Designing a minibinder for an enoyl-CoA hydratase/isomerase family protein

The target is an enoyl-CoA hydratase/isomerase family protein from Bacillaceae, possibly a single domain of it. The site combines strands near its N-terminus, a helix much later in the chain, and adjoining loops.

Target sequence: MKLTTGFANGIFHVQLNRPEQKNAVDFDVIRELSEALYEAESNQNIHTFFLTGHPGAFCSGGDVQAFHSLRTKEEALTMLRPMNDNLIRLRKLPCVTACFIDGPAVGGGAELAAACDRIYISSKGKAGFIQGKLALSTGWGGAACLKEKVGAKHAFHMLATASVYGSDRLLETGYADAKAENIEEVLADLLPVTVPGEALKSYREPLDASLFYKEMAFEADRCAALWESDEHHKQVELFLNRK

Starting binder, 94 residues: MSLFQLLAEQTGNEIYRRLGEKLEELAKEFGMELSDEEENEFYQEFLKRFIKRRREQKRKKKKGKKVLSEDELFELDVEDIEEILRKLKRKRKR

Computed backbone of the complex, before any changes:
């Protein structure tokens, strides 16, 4: 399994499990995450969806080795649309969503974390929306999520520079919500969550949600258009030949 | 599965498996089967104590002071389990 799950005390713990690939997302991870989301959507006993990566990274984004053969807009959407749908579903869960960044969260990994309600980060944590280094925009809906968390000014700068930031800066911007040095500290903060899913659903739905989710969905289409560009293919080739 | 078991699996830290065994053992000795609410209260209180103790040891180590061994820490963690279970049992009697 490329994604492991466990459930205890209202907490559904979902862990990316590709340590040799820095927890990169391939088609199997996309499918397994969809299955985990289905469990969280249908199980009233889950109060918190808690996302982590196997130690060493949170998530390094899309698996370039798996996805470099996707060349056209239509081919890219076979990957981008399902993962975009996963992030939209994560945003709509009738429970609190949280993640713990205890290592790099880059590209699509930063998008995945941004889709959670709360981001905990350790001193080892770092995050960045580096998609521009491959001549892409965010493809999974993460720019809308980032803008919501840090405001348009900070979001545009972070996206435009494609820089990776450390934990102190990420807390300053509001991308990360709380510092934690280990999983125990995060769990201690999550265990008091007891609000029923119907009440949480009420809080999620009234905020012009159709426009927000349309923005998330459109990110996949915009990214797919850039995905078929010669510049993107050139940058992928350079990346794969770096060693 | 218990939270200790989840932590043991997800972190690989054997101390959580050992703590889970002690919780089960002590709860049985007290004639208690914890409700979901009691388990949540137990873990909130236990993790608070566990985290505080580890932070104190880390500060002592940075200052070059004597720190407790893993076995000494485990014994104190077990004492906390026992104390918290006693508190929960008293609450049942009102």
């Amino acid at each position: 399994m490329k994604l492991t799950t466990g459930f205890a005390n209202g907490i559904f713990h979902v862990q990316l499990n590709r340590p040799e690939q820095k927890n990169a997302v391939d088609f199997d991870v996309i499918r397994e995450l969809s299955e985990a989301l289905y469990e969280a959507e249908s199980n009233q006993n889950i109060h918190t969806f808690f996302l982590t990566g196997h130690p060493g990274a949170f998530c390094s984004g899309g698996d370039v080795q798996a996805f470099h053969s996707l060349r056209t807009k239509e081919e890219a959407l076979t990957m981008l649309r399902p993962m975009n749908d996963n992030l939209i579903r994560l945003r709509k869960l009738p429970c609190v969503t949280a993640c713990f960044i205890d290592g790099p969260a880059v590209g699509g990994g930063a998008e995945l974390a941004a889709a959670c309600d709360r981001i905990y980060i350790s001193s080892k944590g770092k995050a960045g929306f580096i998609q521009g280094k491959l001549a892409l925009s965010t493809g999974w809906g993460g720019a809308a999520c980032l803008k919501e968390k840090v405001g348009a000014k900070h979001a545009f700068h972070m996206l435009a520079t494609a820089s990776v930031y450390g934990s102190d800066r990420l807390l300053e911007t509001g991308y990360a919500d709380a510092k934690a040095e280990n999983i125990e500290e995060v769990l201690a903060d999550l265990l008091p969550v007891t609000v029923p899913g119907e009440a949480l659903k009420s809080y999620r739905e009234p905020l012009d949600a159709s426009l927000f989710y349309k923005e998330m969905a459109f990110e996949a289409d915009r990214c797919a258009a850039l995905w078929e560009s010669d510049e993107h293919h050139k940058q992928v080739e350079l990346f794969l030949n770096r060693k | 599965m218990s939270l200790f078991q989840l932590l043991a699996e997800q972190t690989g830290n054997e101390i959580y498996r050992r703590l889970g065994e002690k919780l089960e053992e002590l709860a049985k000795e007290f004639g208690m089967e914890l409700s979901d609410e009691e388990e949540n209260e137990f873990y909130q209180e236990f993790l608070k104590r566990f985290i505080k103790r580890r932070r104190e040891q880390k500060r002592k180590k940075k200052k070059g002071k004597k720190v407790l061994s893993e076995d000494e820490l485990f014994e104190l963690d077990v004492e906390d389990i026992e104390e918290i279970l006693r508190k929960l049992k008293r609450k049942r009697k009102r």

All structures and binding effects here are computed, not measured. Each trial modifies the reference, meaning the best design so far. Replacements are always in the binder, and target residues are identified as such.

1. What does proline in place of Glu39 do to target engagement? Result: predicted engagement is about the same, so the reference stays. Glu39, in helix 3, hydrogen-bonds to target Asn9, which proline only grazes. Binder Gln10 also loses its hydrogen bond to target Gln15, suggesting that neither bond is essential.

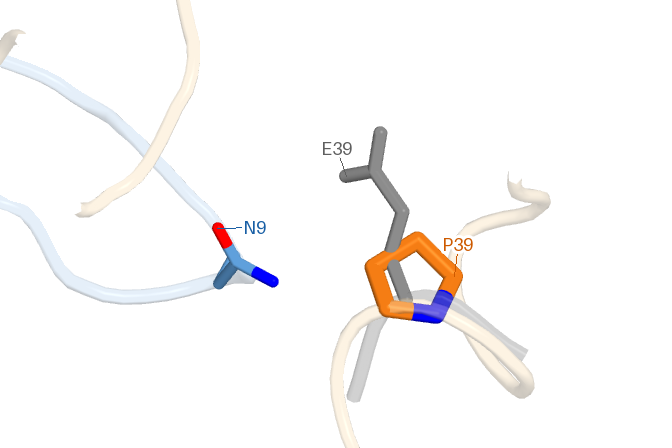
Proline (orange) in place of Glu39 (gray), with target Asn9 (blue). Each close-up shows one of several predicted models, with close polar atoms joined by dashes; some don't hold up in repeat predictions, and the text doesn't count them.

2. How does histidine in place of Arg55 compare with the reference? Result: it probably matches the reference and is not adopted. Arg55, in helix 3, forms a salt bridge with target Glu185, while histidine finds no lasting partner. The bridge may add little, as is common when water competes for charged groups.

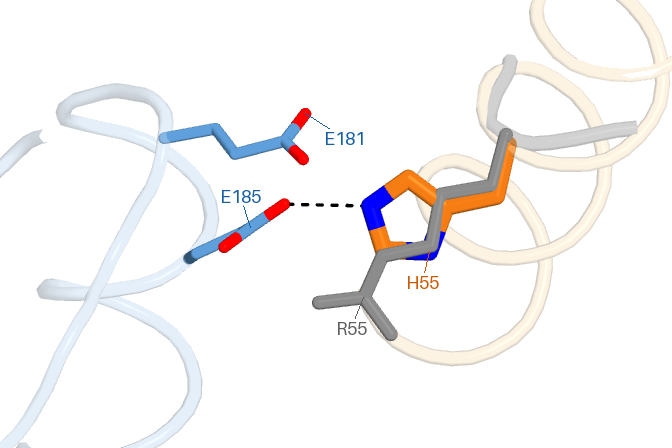
Histidine in place of Arg55, with target Glu181 and Glu185.

3. Would you keep or drop methionine in place of Leu6? Result: keep it; predicted binding improves, and this becomes the reference. Leu6, in helix 1, rests against target strand residues Gly6, Ala8 and His13. The longer, flexible methionine also reaches target Phe7, perhaps fitting the surface more closely. Binder Gln10 shifts from target Gln15 toward target Thr4, Thr5 and His13.

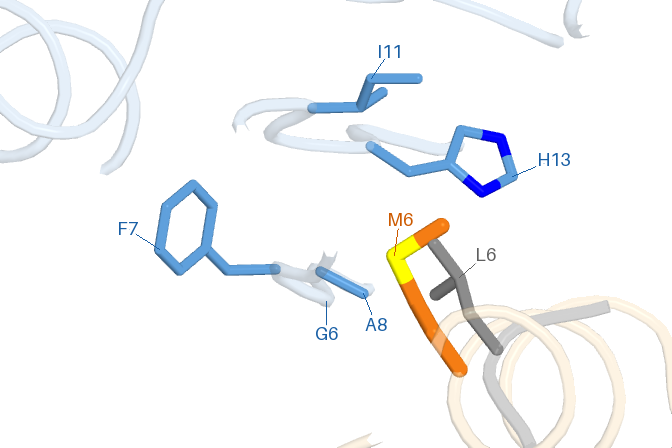
Methionine in place of Leu6, with target Gly6, Phe7, Ala8, Ile11 and His13.

4. Are aspartate, arginine, leucine and isoleucine in place of Met1, Gln44, Phe50 and Arg55, respectively, positive, negative or null for affinity? Result: negative, by prediction, so all are dropped. Arg44 retains glutamine's contacts with target Leu191 and Pro192, but Leu50 hardly reaches target Glu184 and Ile55 gives up the salt bridge. No single replacement can be blamed.

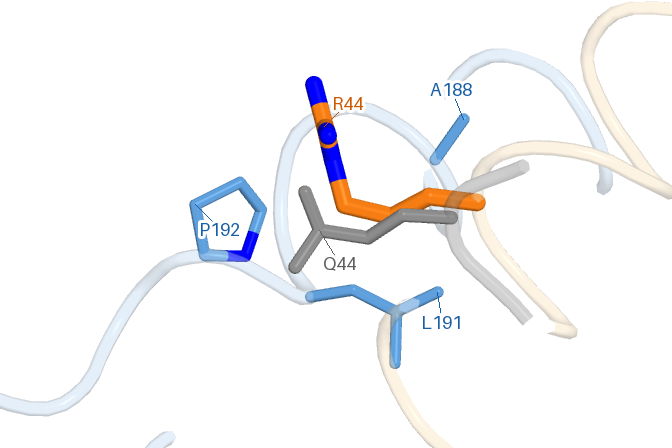
Arginine in place of Gln44, with target Ala188, Leu191 and Pro192.

5. Do methionine, phenylalanine, arginine and glutamate in place of Gln10, Tyr16, Lys61 and Asp71, respectively, improve or worsen binding? Result: neither; the prediction is neutral, and the reference stands. Met10 trades glutamine's hydrogen bonds for packing against target His13, Phe50 and Ile183. Phe16 still meets target Glu184 but lacks tyrosine's hydrogen bond to it, and the other two lie off the interface. Gains and losses may cancel.

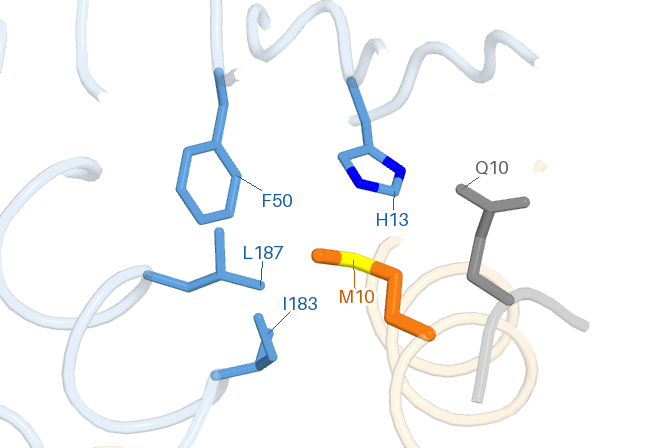
Methionine in place of Gln10, the old binder overlaid on the new pose, with target His13, Phe50, Ile183 and Leu187.

6. Does threonine in place of Leu7 strengthen the binder's hold? Result: no, modelled binding gets weaker, and leucine stays. From helix 1, Leu7 covers Ile183 and Leu187 on the target helix. Threonine scarcely reaches either, and is probably too short and polar for this hydrophobic patch.

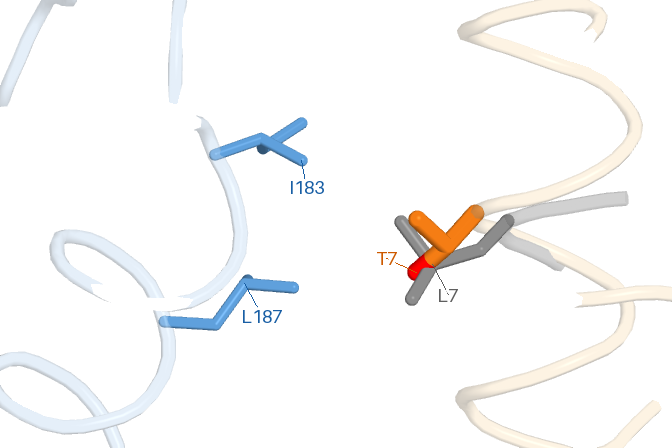
Threonine in place of Leu7, with target Ile183 and Leu187.

7. What follows for engagement with threonine in place of Ile51? Result: weaker engagement is predicted, so isoleucine stays. Both side chains reach from helix 3 to target Glu184 and Glu185, but threonine offers less nonpolar surface to their carbon stems, which may explain the loss. Binder Asn40 also moves its hydrogen bond from the backbone of target Leu191 to target Asn9.

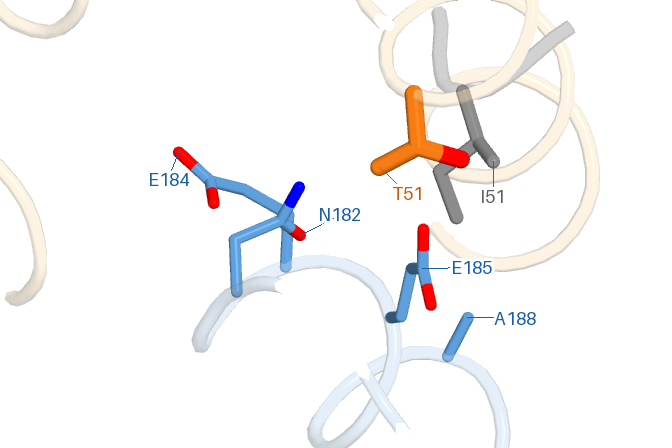
Threonine in place of Ile51, with target Asn182, Glu184, Glu185 and Ala188.

8. How does phenylalanine in place of Ile51 fare against the reference? Result: it is predicted to underperform by a wide margin and is dropped. The variant cannot be placed reliably on the target, so there are no new contacts to interpret. The ring may be too bulky where isoleucine meets target Glu184 and Glu185.

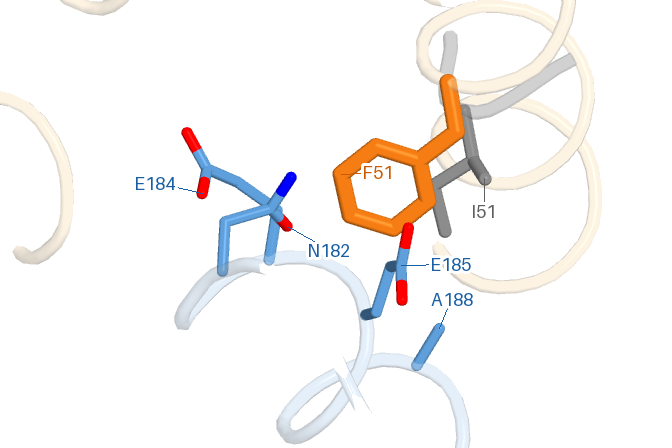
Phenylalanine in place of Ile51, with target Asn182, Glu184, Glu185 and Ala188.

9. Would you keep or drop tryptophan, arginine, tyrosine and valine in place of Met1, Glu39, Gln44 and Ile51, respectively? Result: drop them; predicted binding suffers greatly. Trp1 makes no stable contact, Arg39 loses the bond to target Asn9, and Tyr44 exchanges target Leu191 for Ala188. Val51 retains isoleucine's partners. These modest changes do not explain so large a loss.

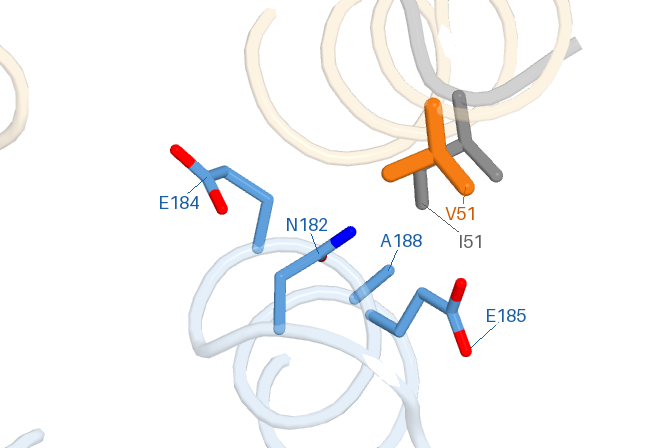
Valine in place of Ile51, with target Asn182, Glu184, Glu185 and Ala188.

10. Is phenylalanine in place of Gln10 positive, negative or null for affinity? Result: null is the prediction, and the reference is unchanged. Gln10, in helix 1, hydrogen-bonds to target Thr4 and His13. The ring instead lies across target Thr4, Thr5, Gly6, His13 and Gln15, apparently an even exchange of polar bonds for packing.

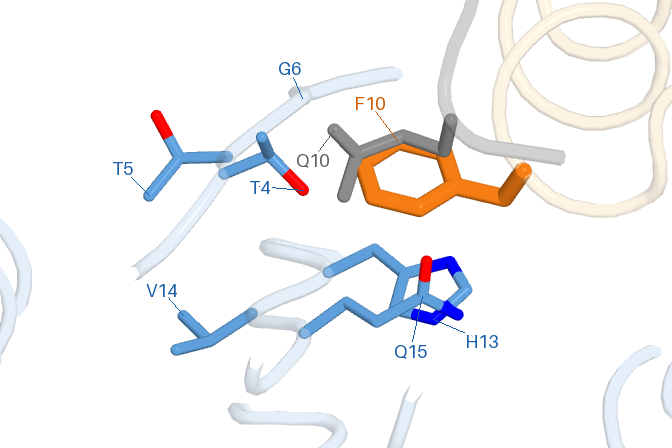
Phenylalanine in place of Gln10, with target Thr4, Thr5, Gly6, His13 and Gln15.

11. Does isoleucine in place of Gln10 improve or worsen binding? Result: it improves predicted binding and gives the new reference. Isoleucine abandons glutamine's hydrogen bonds and settles against target His13 and Ile183, spanning strand and helix. Binder Met1, Leu3 and Leu7 gain contacts with target Gly6, Leu191 and Glu184, respectively. A compact, branched side chain may seat helix 1 better.

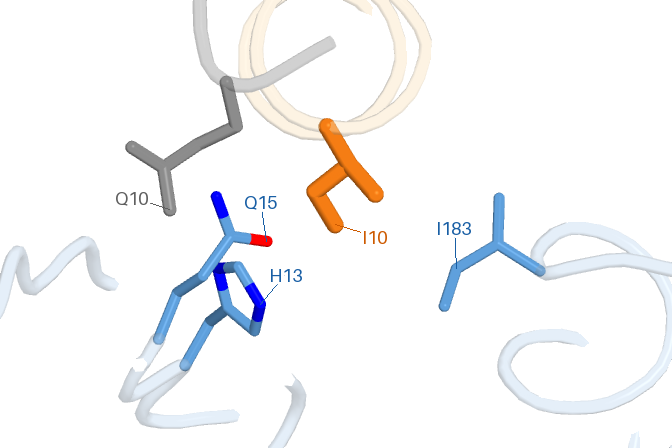
Isoleucine in place of Gln10, the old binder overlaid on the new pose, with target His13, Gln15 and Ile183.

12. Does tryptophan in place of Ile10 strengthen the binder's hold? Result: no, computed binding weakens, and isoleucine stays. Tryptophan retains target His13 and Ile183 and adds target Thr52, but binder Met1 and Leu7 lose the contacts they just gained. Its bulk may disturb the seating of the helix.

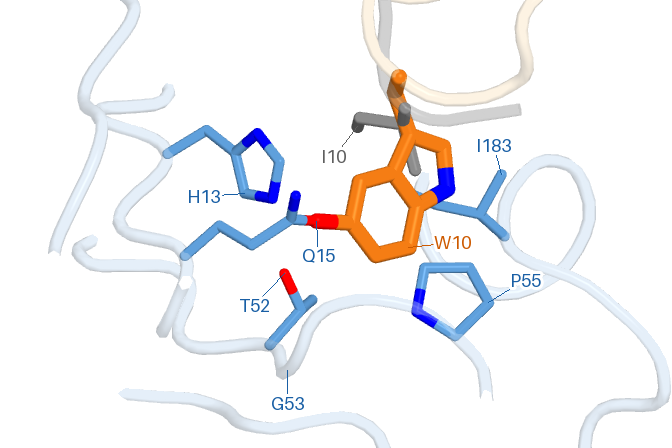
Tryptophan in place of Ile10, with target His13, Gln15, Thr52 and Ile183.

13. What does methionine in place of Arg54 mean for engagement? Result: little change is predicted, so it is not adopted. Arg54, in helix 3, has no persistent partner. Methionine leans on target Glu184, and binder Phe50 regains contact there, yet this extra packing brings no evident benefit.

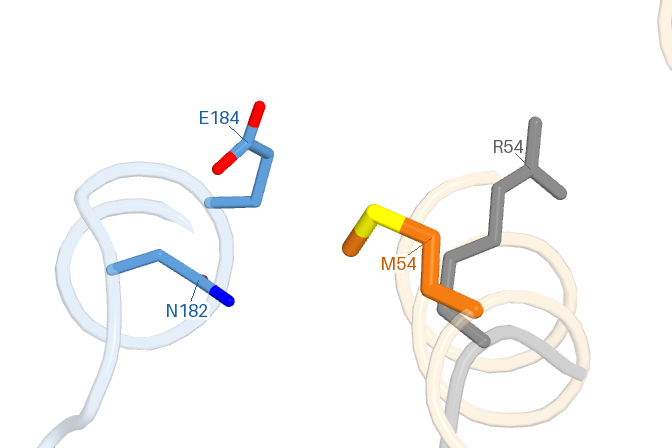
Methionine in place of Arg54, with target Asn182 and Glu184.

14. How do glutamine, aspartate, leucine and methionine in place of Glu9, Glu39, Phe50 and Arg54, respectively, compare with the reference? Result: together they probably outperform it, and all are carried forward. Position 9 remains off the interface, Asp39 preserves the bond to target Asn9, and position 50 still only brushes target Glu184. Met54 now meets that glutamate, and binder Leu3 adds packing against target Asn9. Met54 alone is neutral, and the gain cannot be assigned to one replacement.

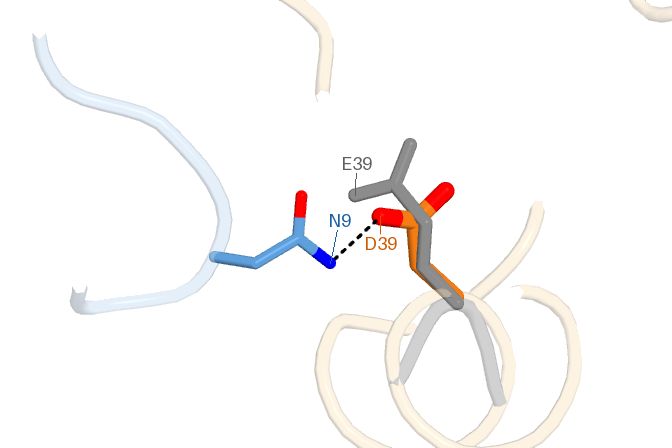
Aspartate in place of Glu39, with target Asn9.

15. Would you keep or drop glutamine, histidine, leucine and tyrosine in place of Leu3, Met6, Gln44 and Met54, respectively? Result: drop them; expected binding falls sharply. Gln3 hydrogen-bonds to target Asn9 but leaves target Leu191, while His6 adds a bond to the backbone of target Gly6. Leu44 exchanges target Pro192 for Ala188, and Tyr54 leaves target Glu184. The new polar bonds may not repay the loss of nonpolar packing, though no cause is isolated.

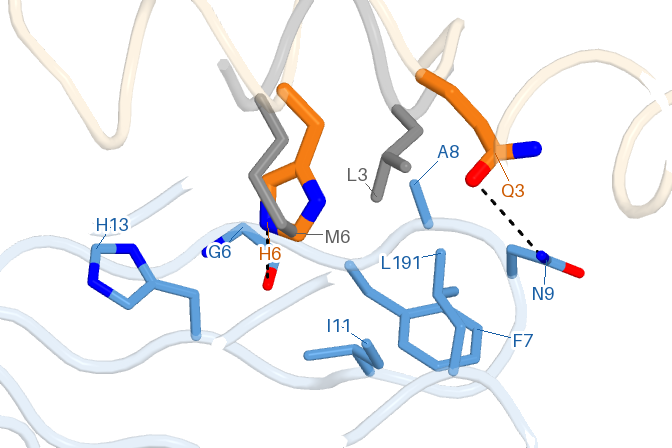
Histidine in place of Met6 and glutamine in place of Leu3, with target Gly6 to Asn9, His13 and Leu191.

16. Is alanine in place of Tyr16 positive, negative or null for affinity? Result: negative, as modelled, so tyrosine stays. From helix 2, Tyr16 both lies against target Glu184 and hydrogen-bonds to it, while alanine does neither. Since phenylalanine is tolerated within the group in trial 5, the ring may matter more than the hydroxyl.

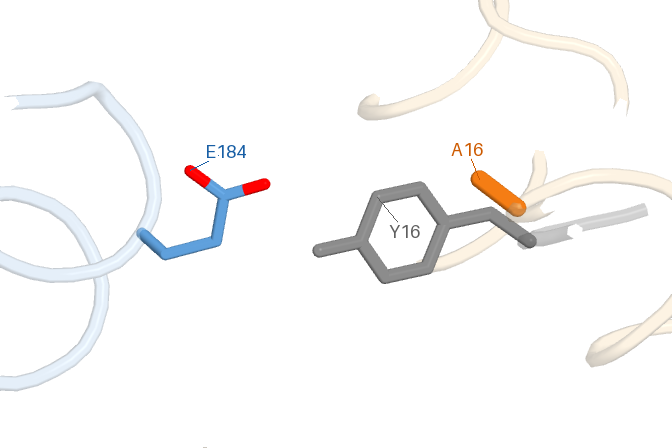
Alanine in place of Tyr16, with target Glu184.

The best design comes from trial 14 and carries Met6, Gln9, Ile10, Asp39, Leu50 and Met54. It is predicted to be far better than the start, with a confidently modelled interface.

Final sequence: MSLFQMLAQITGNEIYRRLGEKLEELAKEFGMELSDEEDNEFYQEFLKRLIKRMREQKRKKKKGKKVLSEDELFELDVEDIEEILRKLKRKRKR

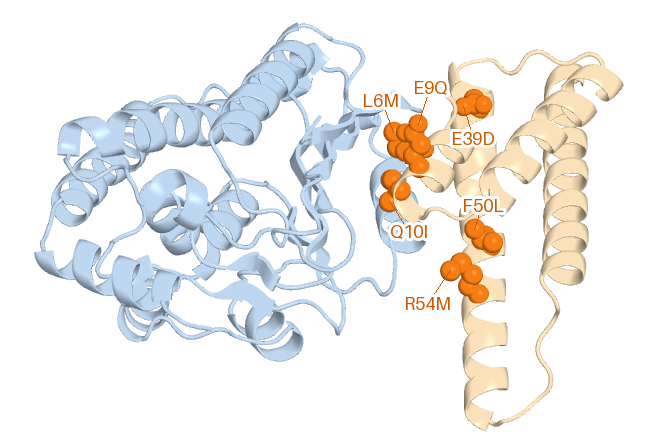
The final complex, with the target pale blue, the binder pale orange and side chains that differ from the start as orange spheres.

The predictions favor a nonpolar face on binder helix 1: flexible Met6 over the target strands, Leu7 against the target helix, compact Ile10 between target His13 and Ile183, and Leu3 beside target Leu191. Around target Glu184 and Glu185, they favor an aromatic residue at binder position 16 and isoleucine at 51, with methionine at 54 as part of a beneficial group. The polar contacts of binder positions 39 and 55 appear individually dispensable.

The predictions argue against threonine at binder positions 7 and 51, alanine at 16, tryptophan at 10 and phenylalanine at 51. Overall, this target appears to want hydrophobic side chains of well-matched size and shape more than additional hydrogen bonds.